# Reshaping an antibody interface against ferredoxin

The starting design is an antibody Fv, a pair of heavy and light variable domains, modelled against a Chromatiaceae ferredoxin. All structures and binding effects described here are computed predictions, and none is an experimental finding.

Target sequence: MPKANITFDDIGKTVSVPAGTRVIEVSEQIGAGIMYGCREGDCGTCMMHVLEGRNNLTEPSVLEEKVLRENMANGQDRLACQAQILGDCRIKPA

Starting design: VH: EVQLLESGGGLVQPGGSLRLSCAASGFDVSYNDMSWVRQAPGKGLELVSDIETDGNTYATYYSDSVKDRFTISRDDSKNTLYLQMNSLRAEDTAVYYCTVRKWTTFDYWGQGTLVTVSS VL: DIQLTQSPSSLSASVGDRVTITCRASQSVIKNGINRLHWYQQKPGKAPKLLIYRASVLQSGVPSRFSGSGSGTDFTLTISSLQPEDFATYYCQHFLSYPVTFGGGTKVEIK

In silico complex, binder last:
């Protein structure tokens, strides 16, 4: 199973996870600071900045993109509860 | 409020140079993809150049019509996008818009700055 | 390169008319099940404004009389009841890959 490194830049931790893992699940496991509410992609609580490797996450769905726009997200921002890790990336909470 | 204010347009002779600036406010240019789109008088829209930043990679795009003559850049400390235009030709005459790109759409546009290349 | 062909190039219509504008791509603009085709409105002397993204999703603040449909290569922008403020030129745009291209535009005029 391919693995990918995700770095939580705010806490300086890098974790190797199986490809397909959701960012919010890693954040919970390591105690990083990404908050969440619905986990369904209906709110912007889990918004994060993708500092590096934006193409190494799954693409946002139409629903995720709509929520991001409603929350005035930057172009590289994602919802941690929706984004799945496909390759090496670096993120921090919004 | 997102605002994009272009400047630096004007009348220039063929072969001359201009530097366009786009001062951004209400967002951080370093977290957004930025572009220059132009529109010749009475014509449609053409993507001139695009700039992305992603960690270990740094991607710029130039249309074939401007490649090797124009250079896109940004100054994150001034929250400003630039287009250096060299070896200008009559066909470069257009209104130049600064834009913010959200994934595949051009969401925010300035009011444009006119560049006229004429002898 | 992907070419976008809009029809008609111009039209005249009365307030209250249903207006339909088409955009045909020379190849499919779908990636990962998502149409990468968008619609813009440009009023005279103004910058373009995003109306519809991903073929059918209205941008915030866009009146509900605007709608988008289609998939793959054939797309339609519809104005269900034309208003005086809808006098403008409409452009489709794709971003499947570079180069990003725009359609040639459709000018909507008051009859």
């Amino acid at each position: 199973m391919p693995k990918a490194n995700i770095t939580f830049d705010d806490i300086g931790k890098t974790v190797s996870v199986p490809a397909g893992t959701r960012v919010i699940e890693v954040s919970e496991q390591i105690g990083a600071g990404i908050m969440y509410g619905c986990r369904e992609g209906d709110c912007g609580t889990c918004m994060m900045h993708v500092l590096e490797g934006r193409n190494n996450l799954t693409e946002p769905s139409v629903l995720e993109e709509k929520v991001l726009r409603e929350n005035m997200a930057n172009g590289q921002d994602r919802l941690a509860c929706q984004a799945q890790i496909l390759g090496d990336c670096r993120i921090k909470p919004a | 409020e997102v605002q994009l204010l272009e400047s630096g347009g004007g009348l220039v002779q063929p072969g001359g140079s201009l530097r366009l600036s786009c001062a951004a406010s209400g967002f951080d240019v370093s977290y957004n993809d930025m572009s220059w789109v132009r529109q010749a008088p009475g014509k449609g829209l053409e993507l001139v150049s695009d700039i992305e930043t992603d960690g270990n990679t740094y991607a710029t795009y130039y249309s074939d019509s401007v490649k090797d003559r124009f250079t896109i850049s940004r100054d994150d400390s001034k929250n400003t996008l630039y287009l250096q235009m060299n070896s200008l030709r009559a066909e470069d005459t257009a209104v130049y818009y600064c834009t913010v790109r959200k994934w595949t759409t051009f969401d925010y546009w300035g009011q444009g700055t006119l560049v006229t290349v004429s002898s | 390169d992907i070419q976008l062909t809009q029809s008609p190039s111009s039209l005249s219509a009365s307030v209250g008319d249903r207006v339909t504008i088409t955009c045909r791509a020379s190849q499919s603009v779908i990636k990962n099940g998502i149409n990468r085709l968008h619609w813009y409105q440009q009023k005279p002397g103004k910058a373009p404004k995003l109306l519809i993204y991903r073929a059918s999703v209205l941008q915030s603040g866009v009146p509900s009389r605007f709608s988008g449909s289609g998939s793959g290569t054939d797309f339609t922008l519809t104005i269900s009841s034309l208003q005086p403020e809808d006098f403008a030129t409409y452009y489709c745009q794709h971003f499947l890959s570079y180069p990003v291209t725009f359609g040639g535009g459709t000018k909507v005029e008051i009859k």

Residues are numbered sequentially along each chain. Heavy CDR-H1 lies against target Asn74 through Gln76, while heavy Asp33 and Glu52 form salt bridges with target Arg54. CDR-H3 rests on the target helix bearing Glu65, Leu68 and Arg69. The light chain meets the same helix and directs basic side chains at target Glu59 and Glu65.

Each design is made from the template, meaning the best design so far, and compared with it.

## Around target Arg69

Light Y53S, a framework swap, is predicted to impair binding. Tyrosine lies against target Glu65 and Arg69, whereas serine offers only a hydrogen bond to Arg69. The backbone bond from heavy Tyr31 to target Gly75 also disappears. A small polar group probably cannot replace the ring's broad surface.

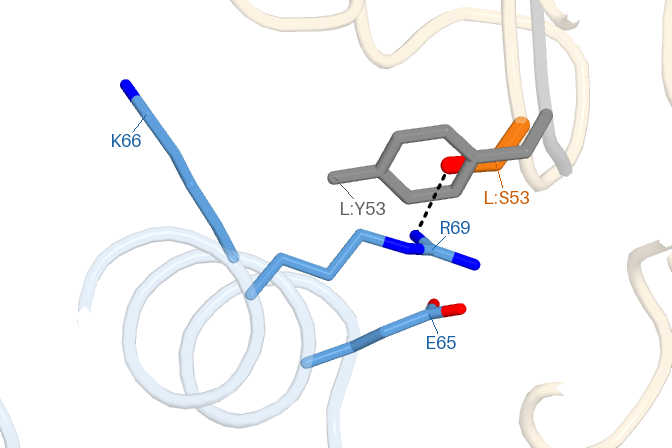
Light Y53S, with the old side chain in gray, the new one in orange, and target Glu65, Lys66 and Arg69 in blue. Throughout, dashed lines are the polar contacts of just the one model drawn; a bond that most other predictions lack is treated as absent in the text.

Heavy D107N, in CDR-H3, gives a poorer predicted binder. Asparagine keeps the shape of aspartate but drops its charge, reducing the salt bridge with target Arg69 to a hydrogen bond. Heavy Tyr31 again loses its backbone bond to target Gly75. The charge appears to matter here.

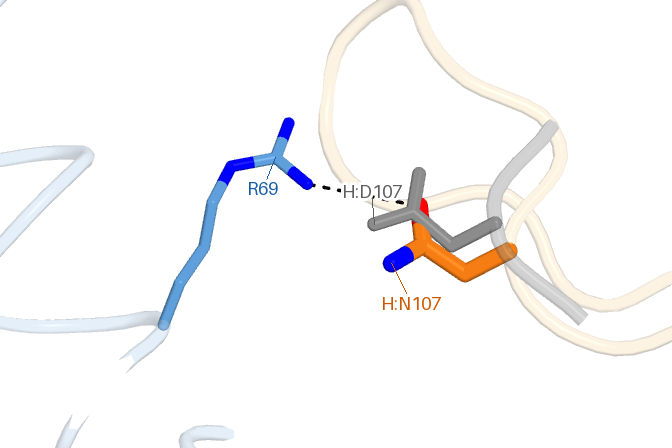
Heavy D107N beside target Arg69.

Combining heavy Y31F, in CDR-H1, with heavy D107N brings a large predicted loss. Phenylalanine lacks the hydroxyl with which tyrosine can bond to target Lys92. The pair fares worse than D107N alone, but the complex cannot be modelled reliably, so the hydroxyl's role remains a guess.

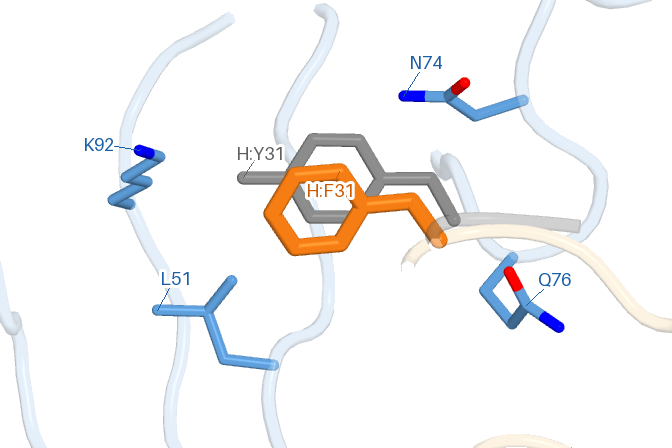
Heavy Y31F with target Leu51, Asn74, Gln76 and Lys92.

## The heavy loops near target Glu52 and Asn74

Heavy N56Y in CDR-H2 and heavy Y108N in CDR-H3 are together predicted to be harmless. The old residues only graze target Glu52 and Met72, respectively. The new tyrosine settles against target Glu52, Gly53 and Asp88, while the new asparagine finds no lasting partner. The added contact brings no clear advantage, and the template stays unchanged.

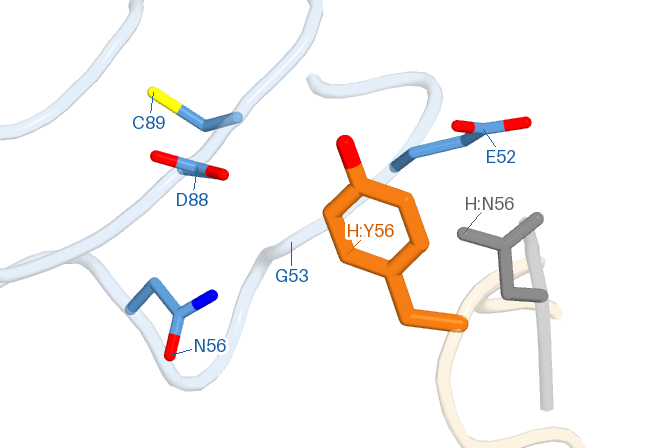
Heavy N56Y near target Glu52, Gly53 and Asp88.

With heavy N32K and heavy N56D, the design is predicted to bind far worse. In CDR-H1, heavy Asn32 hydrogen-bonds to target Asn74 and the Gly75 backbone. Lysine may be too long for that arrangement, and the new aspartate may repel target Glu52. No dependable structure emerges, and neither swap can be singled out.

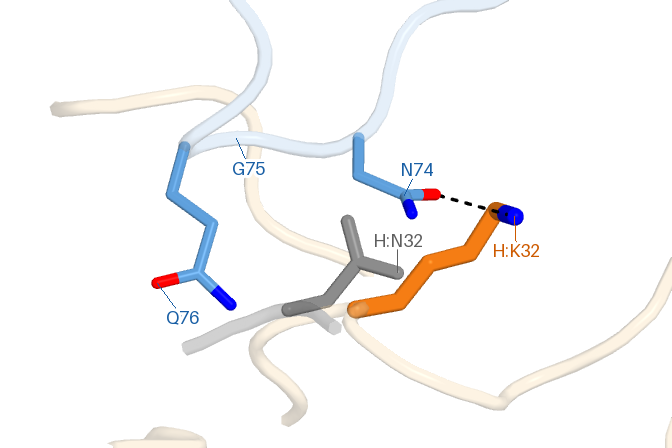
Heavy N32K with target Asn74, Gly75 and Gln76.

## The target helix and nearby Glu59

Light Y53W leaves predicted binding about the same. Tryptophan retains the packing against target Glu65 and Arg69 and extends it to Val62 and Lys66. Light Arg54 gains a bond to the target Pro60 backbone, while light Lys31 loses its salt bridge to target Glu59. Taken with the serine result, this suggests that either large aromatic ring serves. The template keeps tyrosine.

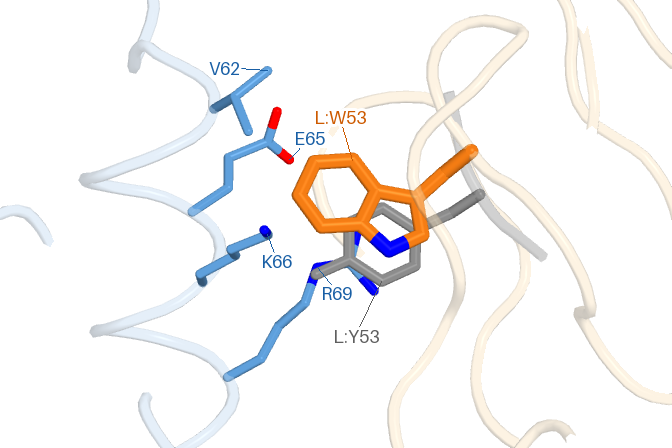
Light Y53W with target Val62, Glu65, Lys66 and Arg69.

Light R36N, in CDR-L1, is predicted to improve binding. Arginine forms a salt bridge with target Glu59, and asparagine makes no persistent contact, so the contacts alone do not explain the gain. Since light Lys31 and Asn32 already engage that glutamate, a long cation may crowd the site. This design becomes the template.

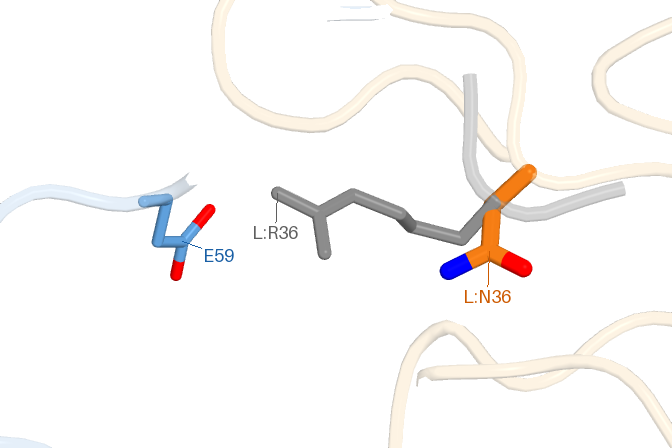
Light R36N and target Glu59.

Heavy W103E with light K31Y is predicted to be very harmful. In the template, the CDR-H3 tryptophan covers target Glu65, Leu68 and Arg69, and the CDR-L1 lysine pairs with target Glu59. The swaps put an acid near Glu65 and remove a positive charge near Glu59. Either could hurt, but the resulting placement is too uncertain to interpret.

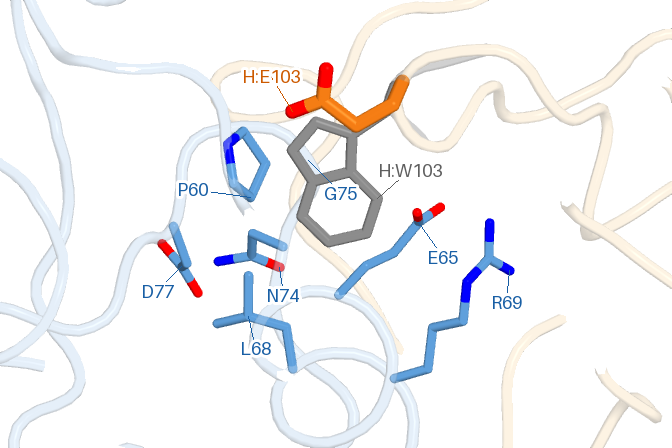
Heavy W103E among target Pro60, Glu65, Leu68 and Arg69.

## From target Leu51 across to the helix

Heavy Y31L plus heavy T105F makes a much poorer predicted binder. In this template, heavy Tyr31 touches target His49, Leu51 and Asn74 and bonds to Lys92, while heavy Thr105 in CDR-H3 bonds to target Arg69. Both replacements lack a hydroxyl, which may matter, although no trustworthy model shows their contacts.

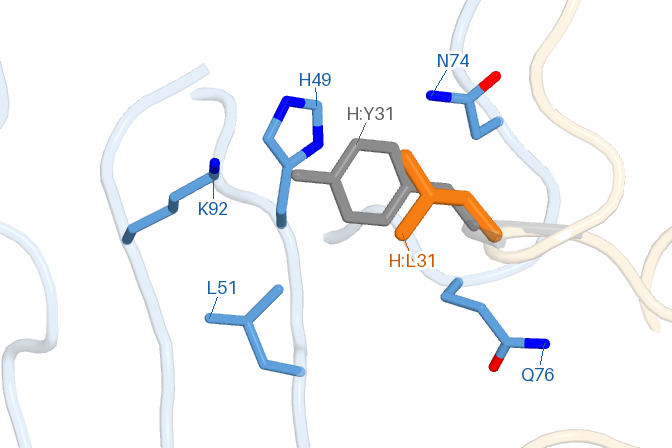
Heavy Y31L with target His49, Leu51, Asn74 and Lys92.

Pairing heavy G55M with heavy T105E is predicted to impair binding severely. Heavy Gly55 in CDR-H2 makes a backbone bond with target Leu51, a close approach that methionine may obstruct. Glutamate could in principle pair with target Arg69, but it is longer than the threonine bonded there. The antibody has no well-defined position in this model, so the cause stays open.

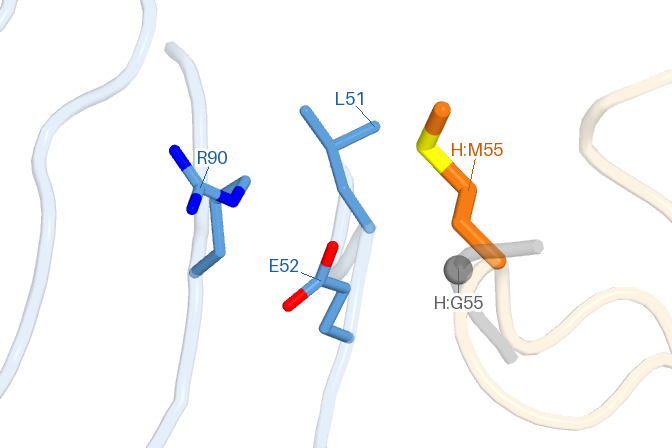
Heavy G55M near target Leu51, Glu52 and Arg90.

Heavy Y108E is predicted to be harmless. Tyrosine only brushes target Met72, and glutamate holds no steady contact, which suggests a tolerant position at the rim. Despite some added packing by heavy Tyr31 and Lys102, there is no clear gain, and the swap is not kept.

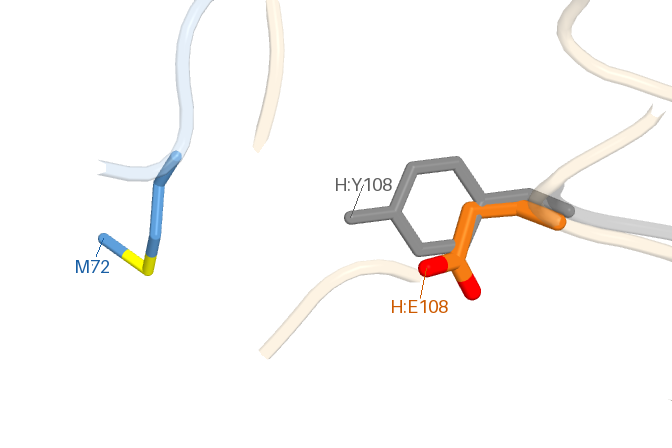
Heavy Y108E beside target Met72.

Heavy Y31G together with light I34K yields a predicted gain. Glycine gives up the ring's contacts, but its backbone bonds to target Gly75 as well as Gln76. In CDR-L1, lysine preserves isoleucine's packing on target Val62 and adds salt bridges to Glu59 and Glu65 and a bond to the Pro60 backbone. A hydrocarbon stem with a charged tip seems well suited to this patch.

Elsewhere, heavy Arg101 no longer sits near the like charge of target Arg54, while heavy Glu52 and light Lys31 lose their salt bridges. Credit cannot be divided between the swaps, and both enter the template.

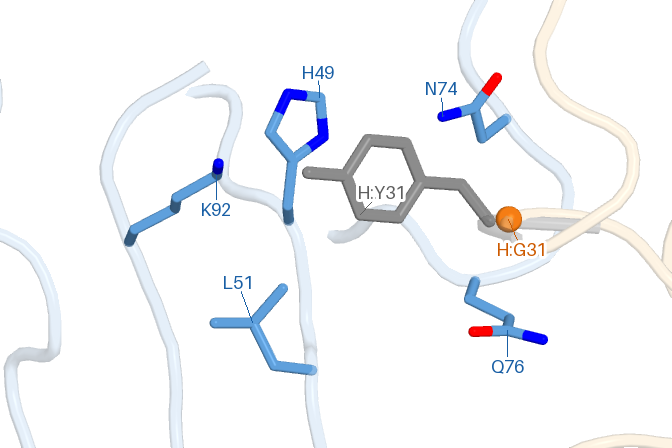
Heavy Y31G with target His49, Leu51, Asn74, Gln76 and Lys92.

## Contacts around target Gly75 and Glu59

Heavy W103L is predicted to bind about as well as the template. Tryptophan spans target Pro60, Glu65, Leu68 and Arg69, whereas leucine touches only Glu65. A smaller hydrophobic side chain apparently suffices, though the template retains tryptophan.

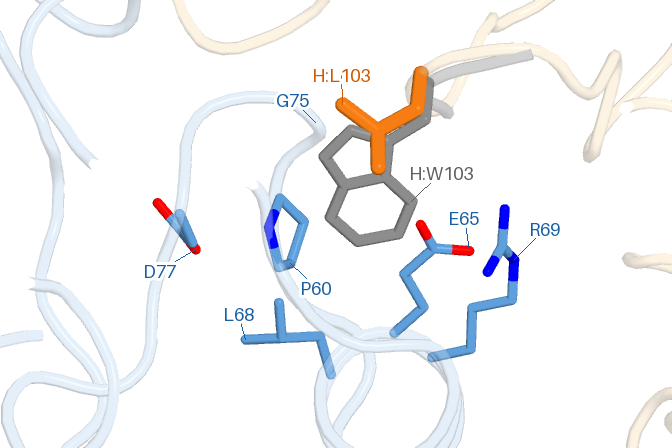
Heavy W103L among target Pro60, Glu65, Leu68 and Arg69.

Heavy D54E, in CDR-H2, is predicted to be helpful. Aspartate rests on target Glu52 and bonds to the backbone of Gly53 and Arg54. The longer glutamate keeps none of these contacts, and heavy Gly55 lets go of target Leu51. Meanwhile, heavy Lys102 gains packing on target Gly75, and heavy Trp103 leaves target Pro60 and bonds to the Gly75 backbone. The benefit may come indirectly from this reseating. The swap is carried forward.

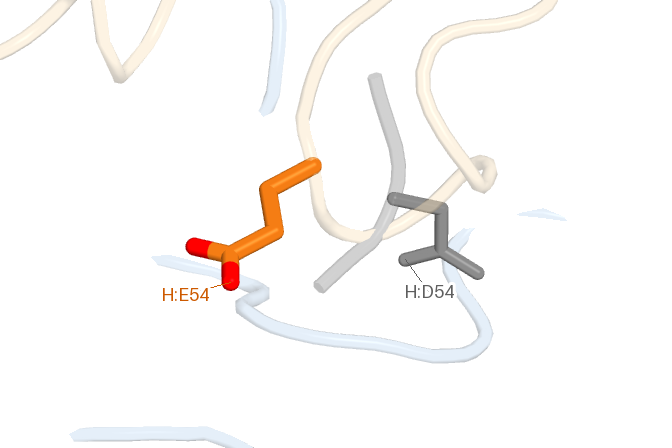
Heavy D54E, with the old binder laid onto the new pose and no target residue near enough to draw.

Light N36R, which restores the original arginine, causes a large predicted loss. Where asparagine has no partner, arginine regains its salt bridge to target Glu59, and light Asn32 bonds there too. However, light Lys34 loses its links to target Pro60 and Glu65, and light Arg54 comes off target Val62. Competition around Glu59 would fit both directions of this swap: a salt bridge can cost more than it provides. Asparagine stays.

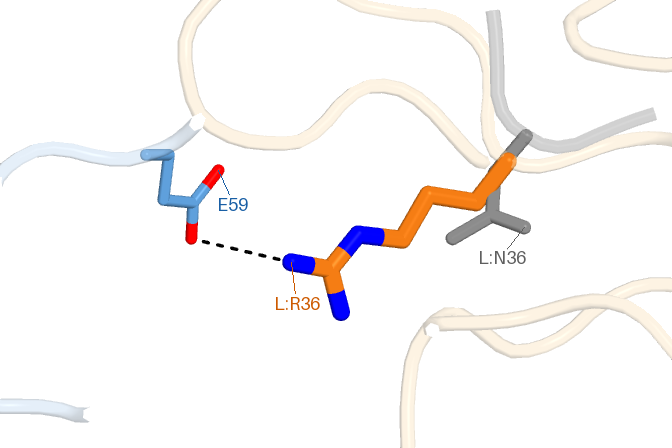
Light N36R and target Glu59.

With heavy N32S, the design is predicted to bind worse. Serine preserves the bond to the target Gly75 backbone but loses asparagine's packing and hydrogen bond with Asn74, probably because it is too short. Heavy Lys102 also slips off target Gly75, and a restored salt bridge between heavy Glu52 and target Arg54 does not compensate. The template is unchanged.

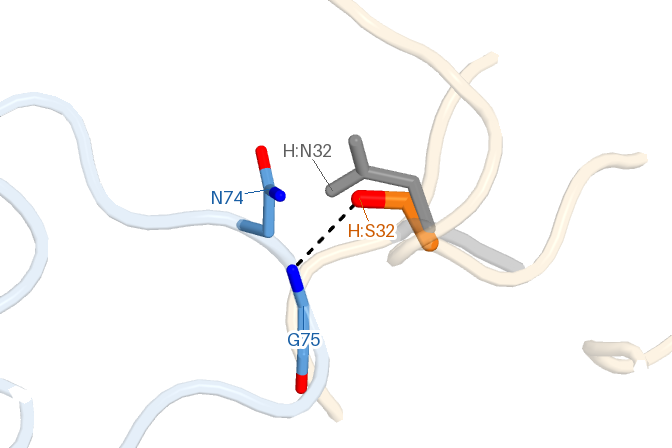
Heavy N32S beside target Asn74 and Gly75.

## The whole interface

The best design carries heavy Y31G and D54E with light I34K and R36N. It is predicted to bind far better than the starting design, and its interface is modelled with confidence.

Final design: VH: EVQLLESGGGLVQPGGSLRLSCAASGFDVSGNDMSWVRQAPGKGLELVSDIETEGNTYATYYSDSVKDRFTISRDDSKNTLYLQMNSLRAEDTAVYYCTVRKWTTFDYWGQGTLVTVSS VL: DIQLTQSPSSLSASVGDRVTITCRASQSVIKNGKNNLHWYQQKPGKAPKLLIYRASVLQSGVPSRFSGSGSGTDFTLTISSLQPEDFATYYCQHFLSYPVTFGGGTKVEIK

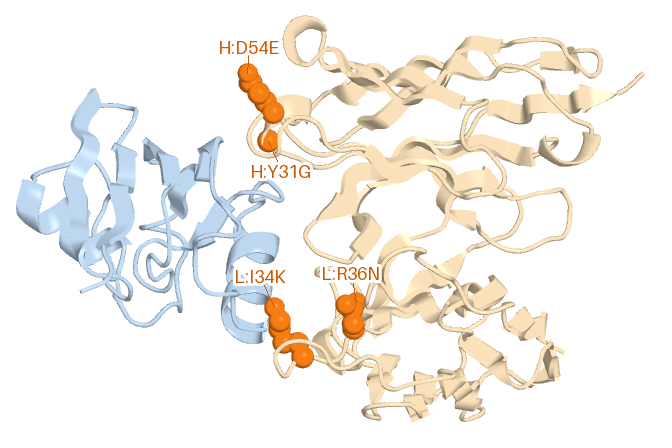
The final complex, with the target in pale blue, the binder in pale orange and the side chains that differ from the start as orange spheres.

Along the target helix, the predictions favor an acid at heavy 107 facing target Arg69, a large aromatic at light 53, and a hydrophobic residue at heavy 103, where tryptophan and leucine both serve. Heavy Thr105 also bonds to target Arg69, though its contribution is never isolated.

At target Glu59 and Glu65, they favor well-placed positive charge: light Lys34 and Arg54, with a smaller, neutral asparagine at light 36. Against target Asn74 through Gln76, they favor asparagine at heavy 32 and backbone bonding from heavy 31, where glycine works in the company of light Lys34. Heavy Asp33 keeps its salt bridge to target Arg54, and glutamate is preferred to aspartate at heavy 54 despite making no steady contact.

The predictions argue against serine at light 53 or heavy 32, neutralizing heavy Asp107, and arginine at light 36. They also suggest judging each swap by what happens across the interface, since a new contact can displace those of its neighbors.